The starting design is an antibody Fv that sits across two neighbouring surfaces of its target, a CDGSH iron-sulfur domain-containing protein from Sphingobacteriaceae. The heavy chain rests on a long loop region, while the light chain reaches from there onto the adjacent strands.

Target: MATTKLTINNNGSVKIDGDFEIVDAQGNVYGLQGRTVVSICRCGLSANKPFCDGAHKGHFEHNAVAFDLPPKKV

Starting design: VH: QVQLQESGGGLVQPRGSLKLSCAASGFTFSDYEMNWVRQAPGKGLEWVARIDPKRLSYATYYADSVRDRFTISRDDSQSMLYLQMNNLKTEDTGIYYCVRPDYFTQVYYWGQGTTLTVSS VL: DIQLTQSPSSLAVSAGEKVTMNCKSSQNLLDVYDGDDDLAWYRQKPGQSPKLLIYWISYRASGVPDRFTGSGSGTDFTLTISSVQAEDLAVYYCKQDDVKWTFGGGTKLEIK

Computed backbone of the complex, before any changes:
């Protein structure tokens, strides 16, 4: 069913692979230039936000282990 | 147009010193991580050192084989990358490349290299 | 530190043949700093600087022909050339792209 996968890398980016759009807060679309995979900054240090530029390497720590969100309330 | 040009290679005796330079043009040098990679004659590639851009406080990293002997540095006002090499050994002989990675575009630039020969 | 071992060290094939070369890492790439699939392949033609072919294990760099395919996971990675051409004469290196860079020892490809 899902055609797009988001992978959260330890100490690093979110890799988005599949069929997707990325928009700013006003709904304008970032031009992907035909890419089906991009890397999104989690470290806050990229000079090309929201995209990763490798600035996390040696400067960002996070152990990304999947867990369940708390249950939704009805 | 991005260009990287190394210089300063030559013949040096063991335990000698030499400083390599890399002149950069065609991009905002201060925004980019820069690296040195070397290649011994007839051998493979070996990463030597990395220096981060200004926004990452110019952090430096070294291969274990060169740590404490080599110092990577940069002068952003002149768009120059340097490698100061001290206590040289015969195994340091090779071609030294200046390399600008770009993890955002995945377009990497390599210089043509400068040759260091360490021989008695 | 991680080490990359390439095999074979050299091979010779006829034009039009399929070539497969391997890169094996000393650690699972998930166990390195960013746990990323930052495995790349470079081609170095005689007398030239290395040129990026493949990044993130399987993505072709700009201008790289479709005959080049990267694959693998964990510790075992493969570069395949589906139909070798004369211009593919080169040494091929795998590279792990982390805080520090590690290169494999290279595979030399010759065309008979």
């Amino acid at each position: 069913m899902a055609t797009t996968k988001l992978t959260i890398n330890n100490n690093g980016s979110v890799k988005i692979d599949g069929d997707f759009e990325i928009v700013d807060a006003q709904g304008n679309v970032y031009g992907l230039q035909g890419r089906t995979v991009v890397s999104i900054c989690r470290c806050g240090l990229s000079a090309n936000k929201p995209f990763c530029d490798g600035a996390h390497k040696g400067h960002f720590e996070h152990n990304a282990v999947a867990f369940d969100l708390p249950p939704k309330k009805v | 147009q991005v260009q990287l040009q190394e210089s300063g290679g030559g013949l040096v005796q063991p335990r000698g010193s030499l400083k390599l330079s890399c002149a950069a043009s065609g991009f905002t040098f201060s925004d980019y991580e820069m690296n040195w990679v070397r290649q011994a004659p007839g051998k493979g590639l070996e990463w030597v050192a990395r220096i981060d851009p200004k926004r990452l406080s110019y952090a430096t990293y070294y291969a274990d084989s060169v740590r404490d002997r080599f110092t990577i540095s940069r002068d952003d006002s002149q768009s120059m990358l340097y490698l100061q090499m001290n206590n040289l050994k015969t195994e340091d002989t090779g071609i030294y490349y200046c390399v600008r990675p770009d993890y955002f575009t995945q377009v990497y630039y390599w210089g043509q290299g400068t040759t260091l020969t360490v021989s008695s | 530190d991680i080490q990359l071992t390439q095999s074979p060290s050299s091979l010779a094939v006829s034009a039009g043949e399929k070539v497969t070369m391997n890169c094996k890492s000393s650690q699972n790439l998930l166990d390195v700093y960013d746990g990323d699939d930052d495995l790349a392949w470079y081609r170095q033609k005689p007398g030239q600087s290395p040129k990026l072919l493949i990044y993130w294990i399987s993505y072709r760099a700009s201008g790289v022909p479709d005959r080049f395919t990267g694959s693998g996971s964990g510790t075992d990675f493969t570069l395949t050339i589906s139909s070798v051409q004369a211009e593919d004469l080169a040494v091929y290196y795998c590279k792990q792209d982390d805080v520090k860079w590690t290169f494999g020892g290279g595979t030399k490809l010759e065309i008979k």

Every structure here is predicted, and every binding outcome is computed from those structures rather than measured. Binder residues carry H: or L: for the heavy or light chain and are numbered sequentially along it; unprefixed residues are the target's.

In CDR-H2, H:Arg55 pairs with Asp53, H:Asp52 hydrogen-bonds to His59, and H:Leu56 lies against Leu45, Ala55 and His59. CDR-H3 lays H:Tyr103 and H:Phe104 around Asp53. Lys57 engages both chains, its backbone bonded to H:Arg50 and its charge met by L:Asp34 and L:Asp38. On the strands, L:Trp56 covers Lys15, Val37 and Ser39. This is the first template, the best design so far, from which each new design is made and against which it is judged.

The first design has phenylalanine in place of H:Tyr108, lysine in place of L:Tyr33 and tyrosine in place of L:Gly35. Only L:Tyr33 is much involved beforehand, packing and hydrogen-bonding at Asn11 and along His56 to Phe60. This variant is predicted to bind more avidly than the template, and replaces it. Surprisingly, the lysine only grazes Asn10 and Asn11, and neither new ring finds a lasting partner. L:Asp97 gains a salt bridge to Lys57, which may help, but the contacts hardly explain the gain.

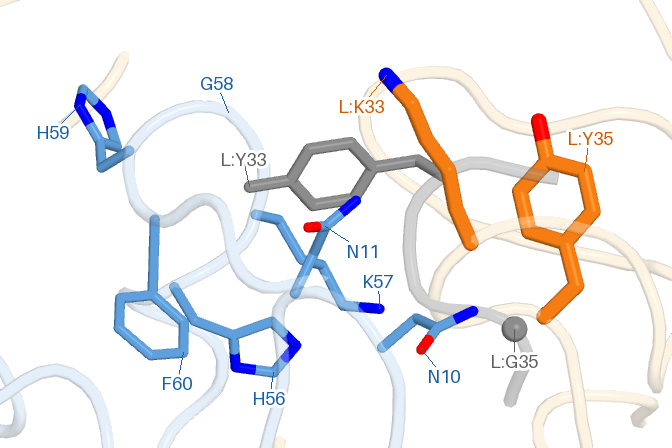
Lysine in place of L:Tyr33 and tyrosine in place of L:Gly35 near Asn10, Asn11 and His56 to Phe60, with old side chains gray, new ones orange and target residues blue. Throughout, dashed lines are the polar contacts of just the one model drawn; the text follows the consensus of the predictions, so the two can differ.

Next come glutamine in place of H:Arg50, tyrosine in place of H:Ala59 and aspartate in place of H:Tyr103. The arginine holds the Lys57 backbone, the alanine brushes His59, and H:Tyr103 covers Asp53, Gly54 and Lys57. According to the prediction, this variant binds far worse. The backbone bond disappears, although H:Tyr59 now leans on His59 and H:Asp103 pairs with Lys57. Losing that bond and setting a carboxylate beside Asp53 probably outweigh the additions.

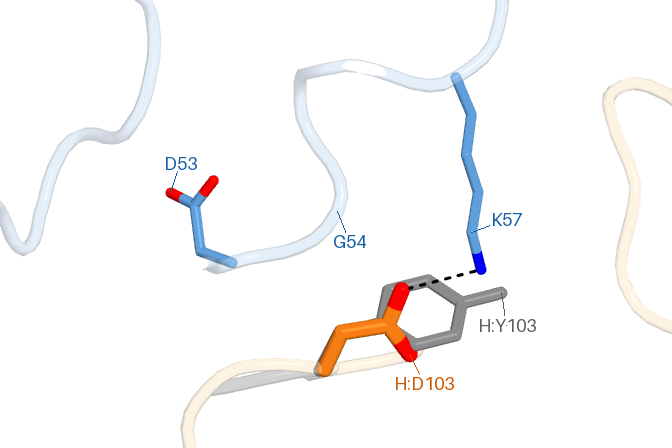
Aspartate in place of H:Tyr103, with Asp53, Gly54 and Lys57.

Another design takes glutamine in place of H:Glu33, threonine in place of L:Val32 and arginine in place of L:Tyr59. Of the old residues, only the tyrosine engages the target, bonding to Asp17 and resting on Val37. Modeling suggests that the binder gains affinity, and all three substitutions carry forward. L:Arg59 keeps the Val37 contact and forms a salt bridge with Asp17, while the other two stay out of contact. The charge pair is the plausible cause, though it is not tested alone.

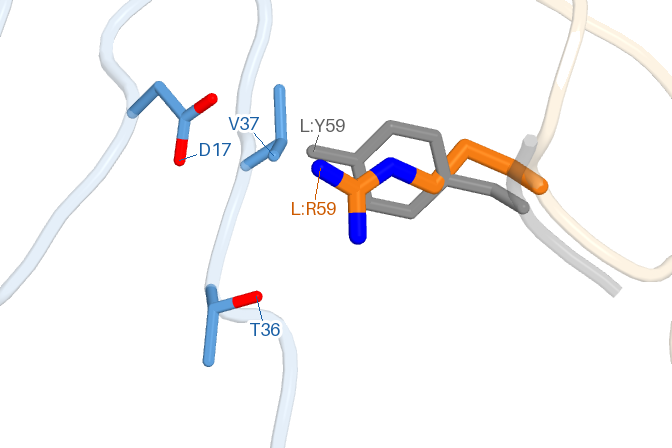
Arginine in place of L:Tyr59, with Asp17, Thr36 and Val37.

Tyrosine in place of H:Arg50, asparagine in place of H:Leu56 and glutamine in place of L:Asp36 alter, respectively, the Lys57 backbone bond, the packing around Leu45, and hydrogen bonds to Asn9 and His56. The variant is expected to bind much less avidly. Tyrosine preserves the backbone bond, but asparagine leaves Leu45 while bonding to the Ala55 backbone, and glutamine disengages. A new polar bond seems poor payment for lost nonpolar packing and a lost CDR-L1 anchor.

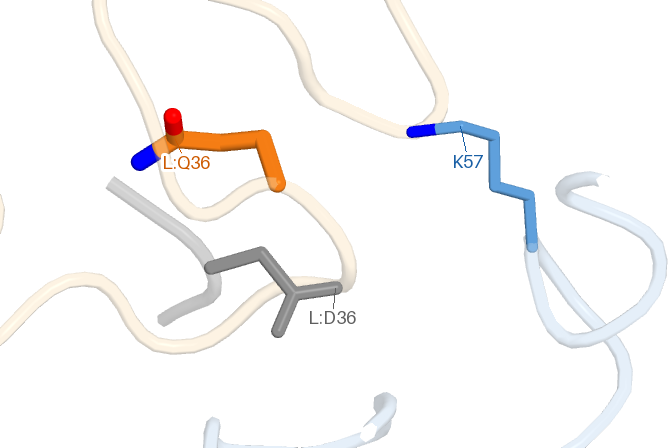
Glutamine in place of L:Asp36, with Lys57, the old binder overlaid on the new pose.

The following design uses asparagine in place of H:Arg55, aspartate in place of H:Tyr103 and serine in place of L:Arg59. The arginines pair with Asp53 and Asp17, respectively, and the tyrosine lies over Gly54 and its neighbours. Predicted binding is worse than the template's. Both salt bridges go, as do backbone bonds from H:Arg55 to Leu45 and L:Asp97 to Lys57. H:Asp103 again pairs with Lys57, apparently without making up the difference.

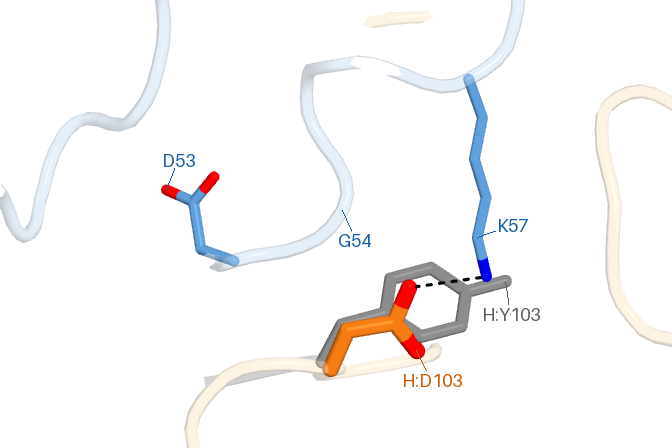
Aspartate in place of H:Tyr103, beside Asp53, Gly54 and Lys57.

Histidine in place of H:Leu56 comes with serine in place of both L:Asp36 and L:Asp37. The leucine reaches Leu45, L:Asp36 bonds to Asn9 and His56, and L:Asp37 skims Lys15. Modeling suggests a large loss of affinity. Histidine misses Leu45, and neighbouring H:Arg55 loses its bond there too. L:Ser36 makes only a main-chain bond to Asn10, and L:Ser37 has no steady partner, so the damage may lie in either chain.

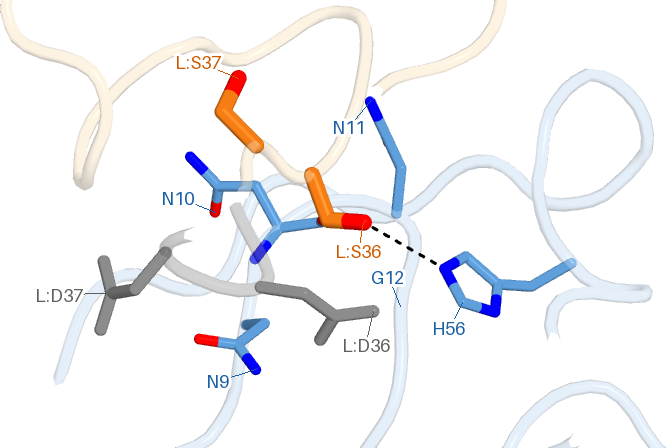
Serine in place of L:Asp36 and L:Asp37 near Asn9 to Gly12 and His56, the old binder overlaid on the new pose.

Then come isoleucine in place of H:Leu56, glycine in place of L:Lys33 and glutamate in place of L:Asp34. The leucine occupies its usual patch, the lysine's backbone bonds to Asn11, and the aspartate here only brushes Asn10 and Asn11. This variant is predicted to bind less avidly. Glycine keeps the backbone bond and glutamate adds little, while isoleucine loses Leu45. Side-chain shape may matter as much as hydrophobicity, though glycine could also loosen CDR-L1.

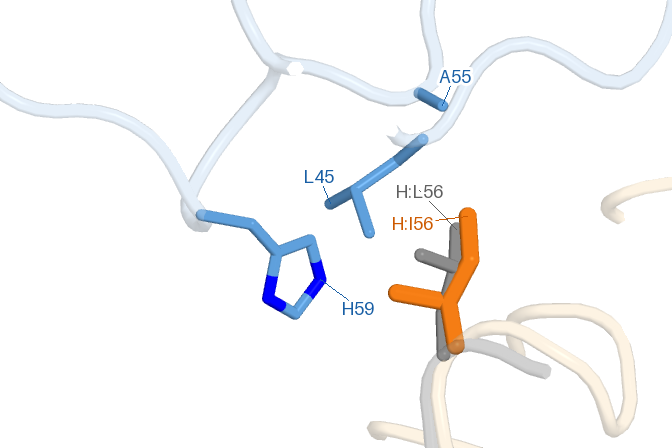
Isoleucine in place of H:Leu56, with Leu45, Ala55 and His59.

The next design has leucine in place of H:Thr105, glycine in place of L:Asp38 and threonine in place of L:Ile57. The only steady contact among the old residues is the aspartate's salt bridge to Lys57. According to the prediction, this variant binds better, and it becomes the template. The bridge is gone and H:Leu105 merely grazes Arg35, but L:Asp36 now settles against Gly12 and Ser13 and pairs with Lys15. Glycine may let CDR-L1 fit the strand more closely.

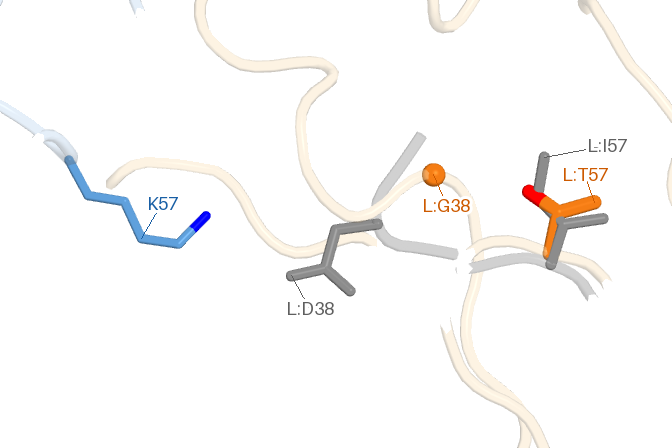
Glycine in place of L:Asp38 and threonine in place of L:Ile57, with Lys57.

Tyrosine in place of H:Phe108, serine in place of L:Lys33 and glycine in place of L:Tyr35 revisit earlier positions. The phenylalanine is off the interface, the lysine's backbone bonds to Asn11, and L:Tyr35 skims Asn9 and Asn10. Modeling suggests that the binder loses affinity. Serine contacts Asn10 and Asn11, and L:Asp37 picks up Asn9 and Lys15, but L:Asp36 gives up contacts with Asn9, Gly12 and Ser13. Lightly engaged loop residues may therefore matter by positioning their neighbours.

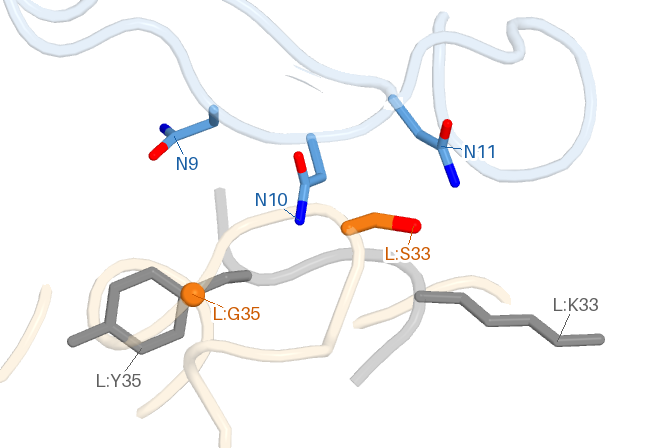
Serine in place of L:Lys33 and glycine in place of L:Tyr35, with Asn9, Asn10 and Asn11.

Another design combines alanine in place of H:Leu56, glutamate in place of H:Gln106 and tyrosine in place of L:Lys33. The leucine spans Leu45, Ala55 and His59, the glutamine is free, and the lysine has its Asn11 bond. The variant is expected to bind far less avidly. Tyrosine recovers much of its original packing, but alanine reaches only His59, and L:Trp56 slips off Ser39. The shortened CDR-H2 side chain is a reasonable suspect.

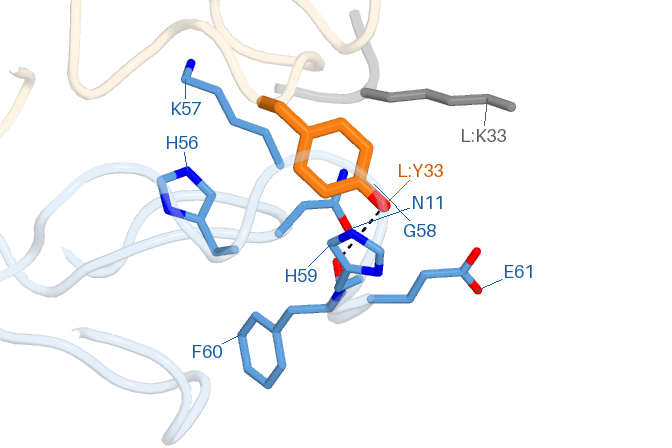
Tyrosine in place of L:Lys33 near Asn11 and His56 to Glu61, the old binder overlaid on the new pose.

Serine in place of H:Leu56 is tried with phenylalanine in place of H:Tyr103 and methionine in place of H:Leu105. The first two old residues lie on the target's long loop, and the third grazes Arg35. The prediction is for far worse binding. Phenylalanine and methionine reproduce their predecessors' contacts, whereas serine keeps only His59. That points to the uncovered Leu45 and Ala55, without excluding a role for the tyrosine hydroxyl.

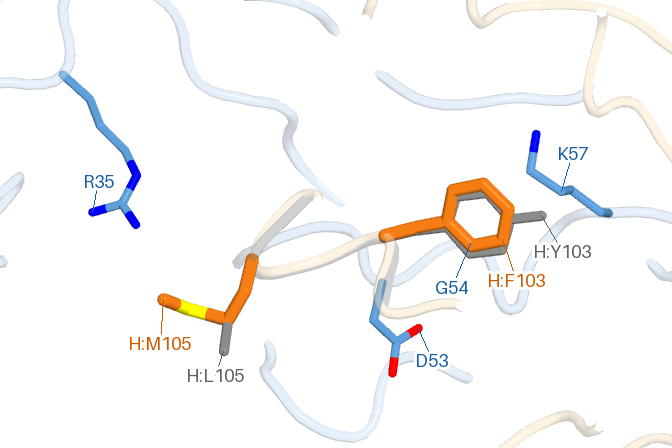
Phenylalanine in place of H:Tyr103 and methionine in place of H:Leu105, with Arg35, Asp53, Gly54 and Lys57.

Next are phenylalanine in place of H:Leu56 and asparagine in place of both H:Ala59 and H:Phe104. The leucine and alanine border His59, while H:Phe104 rests on Asn48, Phe51 and Asp53. Modeling suggests a steep drop in affinity. H:Phe56 retains all the leucine's partners, but H:Asn104 loses Phe51. Lost aromatic packing is a likely cost, and the bulkier H:Phe56 may touch the same residues yet fit them less well.

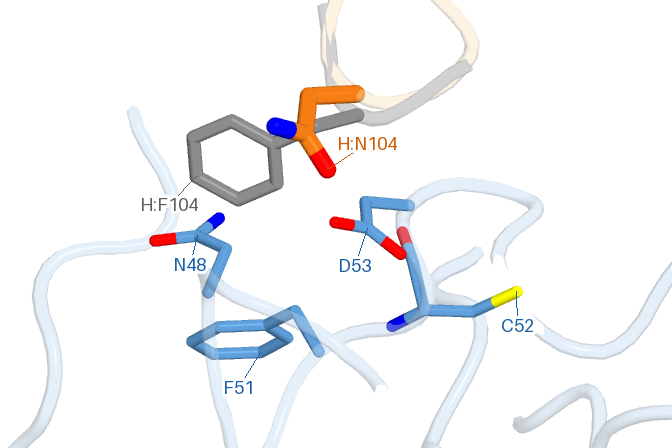
Asparagine in place of H:Phe104, with Asn48, Phe51, Cys52 and Asp53.

A further design has valine in place of H:Phe104, tyrosine in place of L:Asp34 and tyrosine in place of L:Trp56. In the template these respectively meet Phe51, bond to His56 and Lys57, and cover Lys15 and Val37 to Ser39. The variant is predicted to bind less avidly. Valine also misses Phe51, L:Tyr34 trades the salt bridge for broad packing, and L:Tyr56 bonds to Ser39 but leaves Val38. L:Asp36 loses part of its hold on the strand as well, so several losses may contribute.

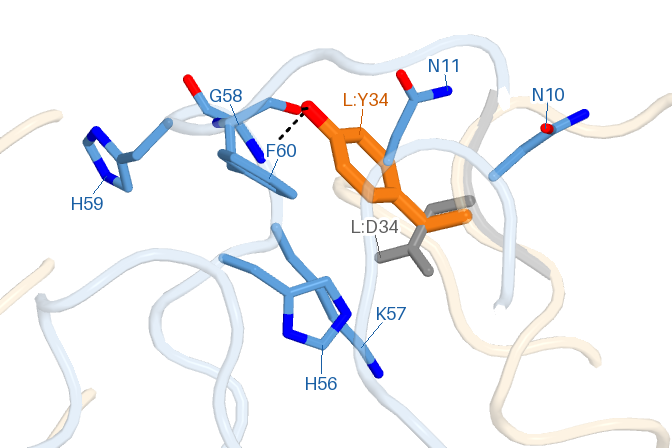
Tyrosine in place of L:Asp34, with Asn10, Asn11 and His56 to Phe60.

Valine in place of H:Leu56, histidine in place of H:Tyr103 and serine in place of L:Lys33 change two residues lying on the long loop and one bonded to Asn11. According to the prediction, this variant binds worse. Histidine and serine preserve the old contacts, and valine holds Leu45 and His59 but not Ala55. Being a carbon shorter than leucine, it may leave the patch underfilled.

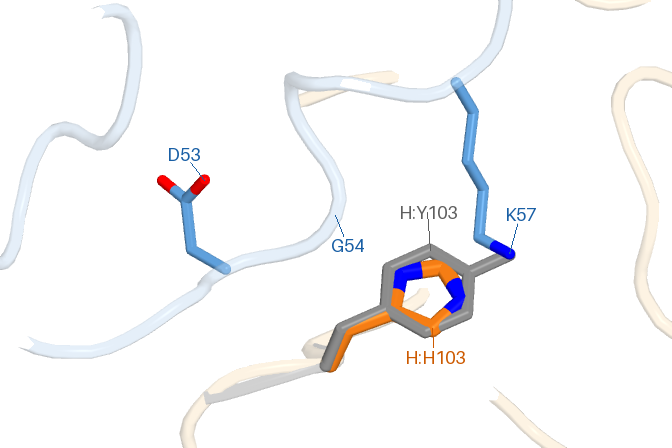
Histidine in place of H:Tyr103, with Asp53, Gly54 and Lys57.

Valine in place of H:Leu56 returns with glycine in place of L:Tyr35, which skims Asn9 and Asn10, and lysine in place of L:Arg59, the partner of Asp17. Modeled affinity falls. Valine again misses Ala55, and lysine rests on Val37 without pairing with Asp17. Salt bridges from L:Asp36 to Lys15 and L:Asp97 to Lys57 also vanish. Positive charge alone seems insufficient at Asp17, where arginine's longer, forked side chain may fit better.

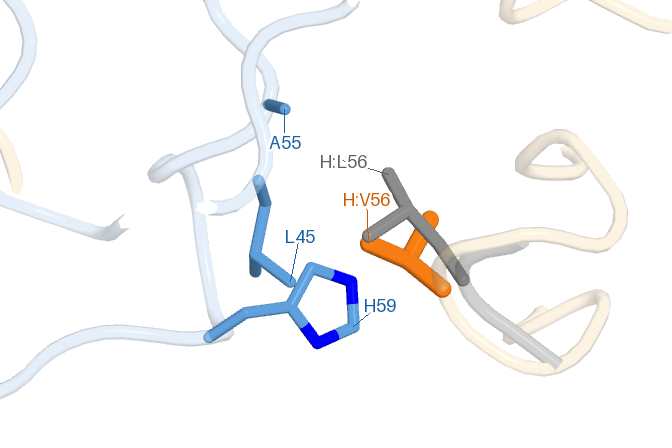
Valine in place of H:Leu56, with Leu45, Ala55 and His59.

Another design takes methionine in place of H:Arg55, tryptophan in place of H:Leu56 and asparagine in place of L:Val99. The arginine holds Asp53 and the Leu45 backbone, the leucine packs alongside, and the valine brushes Lys57 and Gly58. The variant is expected to bind less avidly. Methionine and tryptophan both touch Leu45, and tryptophan and asparagine bond to the backbones of Ala55 and Gly58, respectively. These additions apparently cannot replace arginine's polar contacts.

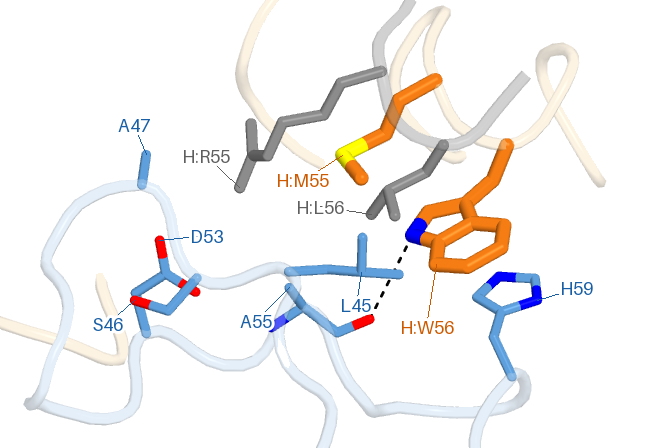
Tryptophan in place of H:Leu56 and methionine in place of H:Arg55, with Leu45 to Ala47, Asp53, Ala55 and His59.

Serine in place of H:Leu56 now accompanies isoleucine in place of L:Thr57 and lysine in place of L:Arg59. The threonine has no steady partner, while the others hold the Leu45 patch and Asp17. Predicted binding is worse. Serine once more touches only His59, and lysine only Val37, so the same missing packing and missing salt bridge probably account for it.

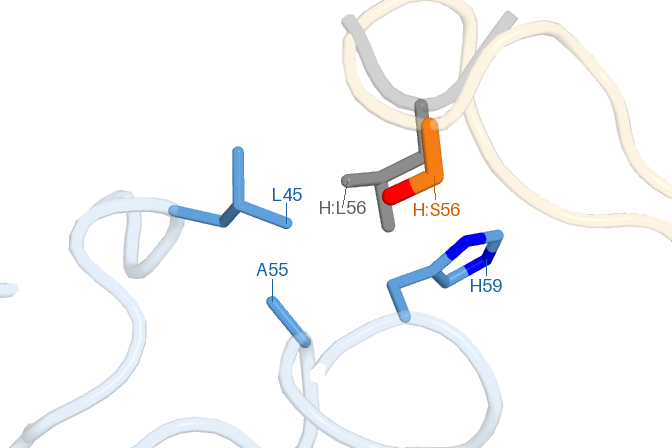
Serine in place of H:Leu56, with Leu45, Ala55 and His59.

Then come tyrosine in place of H:Asp52, tyrosine in place of H:Phe104 and asparagine in place of L:Asp34. H:Asp52 bonds to His59, the phenylalanine spans Asn48, Phe51 and Asp53, and L:Asp34 holds His56 and Lys57. Modeling suggests that the binder loses much of its affinity. H:Tyr52 rests on His59 and takes over the Lys57 backbone from H:Arg50, H:Tyr104 leaves Asp53, and asparagine keeps neither of the aspartate's bonds. Disruption of the polar network around Lys57 and His59 is a plausible explanation.

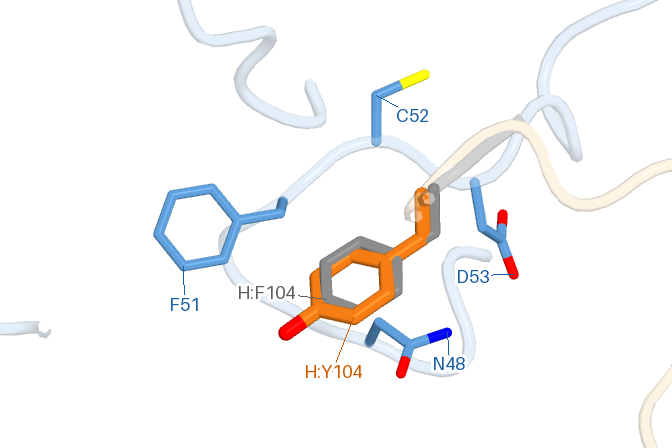
Tyrosine in place of H:Phe104, with Asn48, Phe51, Cys52 and Asp53.

The best design overall is the eighth, predicted to bind far better than the start, with a confidently modeled interface. It carries H:Gln33, H:Leu105, H:Phe108, L:Thr32, L:Lys33, L:Tyr35, L:Gly38, L:Thr57 and L:Arg59.

Final design: VH: QVQLQESGGGLVQPRGSLKLSCAASGFTFSDYQMNWVRQAPGKGLEWVARIDPKRLSYATYYADSVRDRFTISRDDSQSMLYLQMNNLKTEDTGIYYCVRPDYFLQVFYWGQGTTLTVSS VL: DIQLTQSPSSLAVSAGEKVTMNCKSSQNLLDTKDYDDGLAWYRQKPGQSPKLLIYWTSRRASGVPDRFTGSGSGTDFTLTISSVQAEDLAVYYCKQDDVKWTFGGGTKLEIK

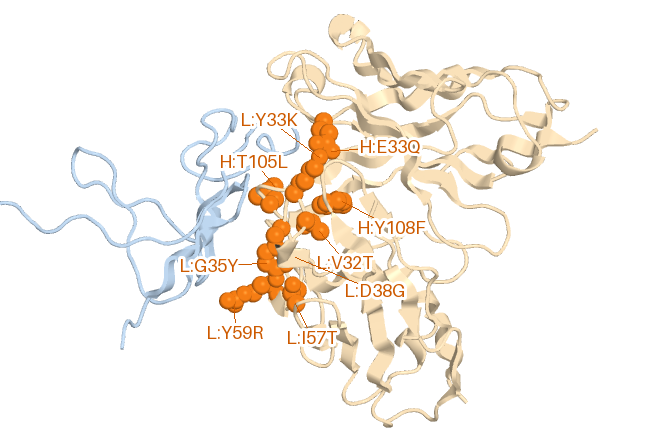
The whole final complex, with the target pale blue, the binder pale orange and side chains that differ from the start as orange spheres.

Because the substitutions always come in groups, preferences at single positions remain inferences. On the target's long loop, the predictions favor close packing edged by polar bonds: leucine at H:56 across Leu45, Ala55 and His59, phenylalanine at H:104 against Phe51, and tyrosine at H:103 over Gly54. Around them, H:Arg50 holds the Lys57 backbone, H:Asp52 holds His59 and H:Arg55 holds Asp53.

In the light chain they favor complementary charge, with aspartates at L:34, L:37 and L:97 around Lys57, aspartate at L:36 against Lys15, and arginine at L:59 for Asp17. Tryptophan at L:56 covers the strands, and glycine at L:38 may help seat CDR-L1. The predictions argue against smaller, polar, beta-branched or bulkier residues at H:56, a carboxylate at H:103, removing the ring at H:104 and lysine at L:59. Nor do they reward contacts for their own sake: designs with broadly packed tyrosines at L:33 or L:34 fare worse than those with lysine and aspartate there.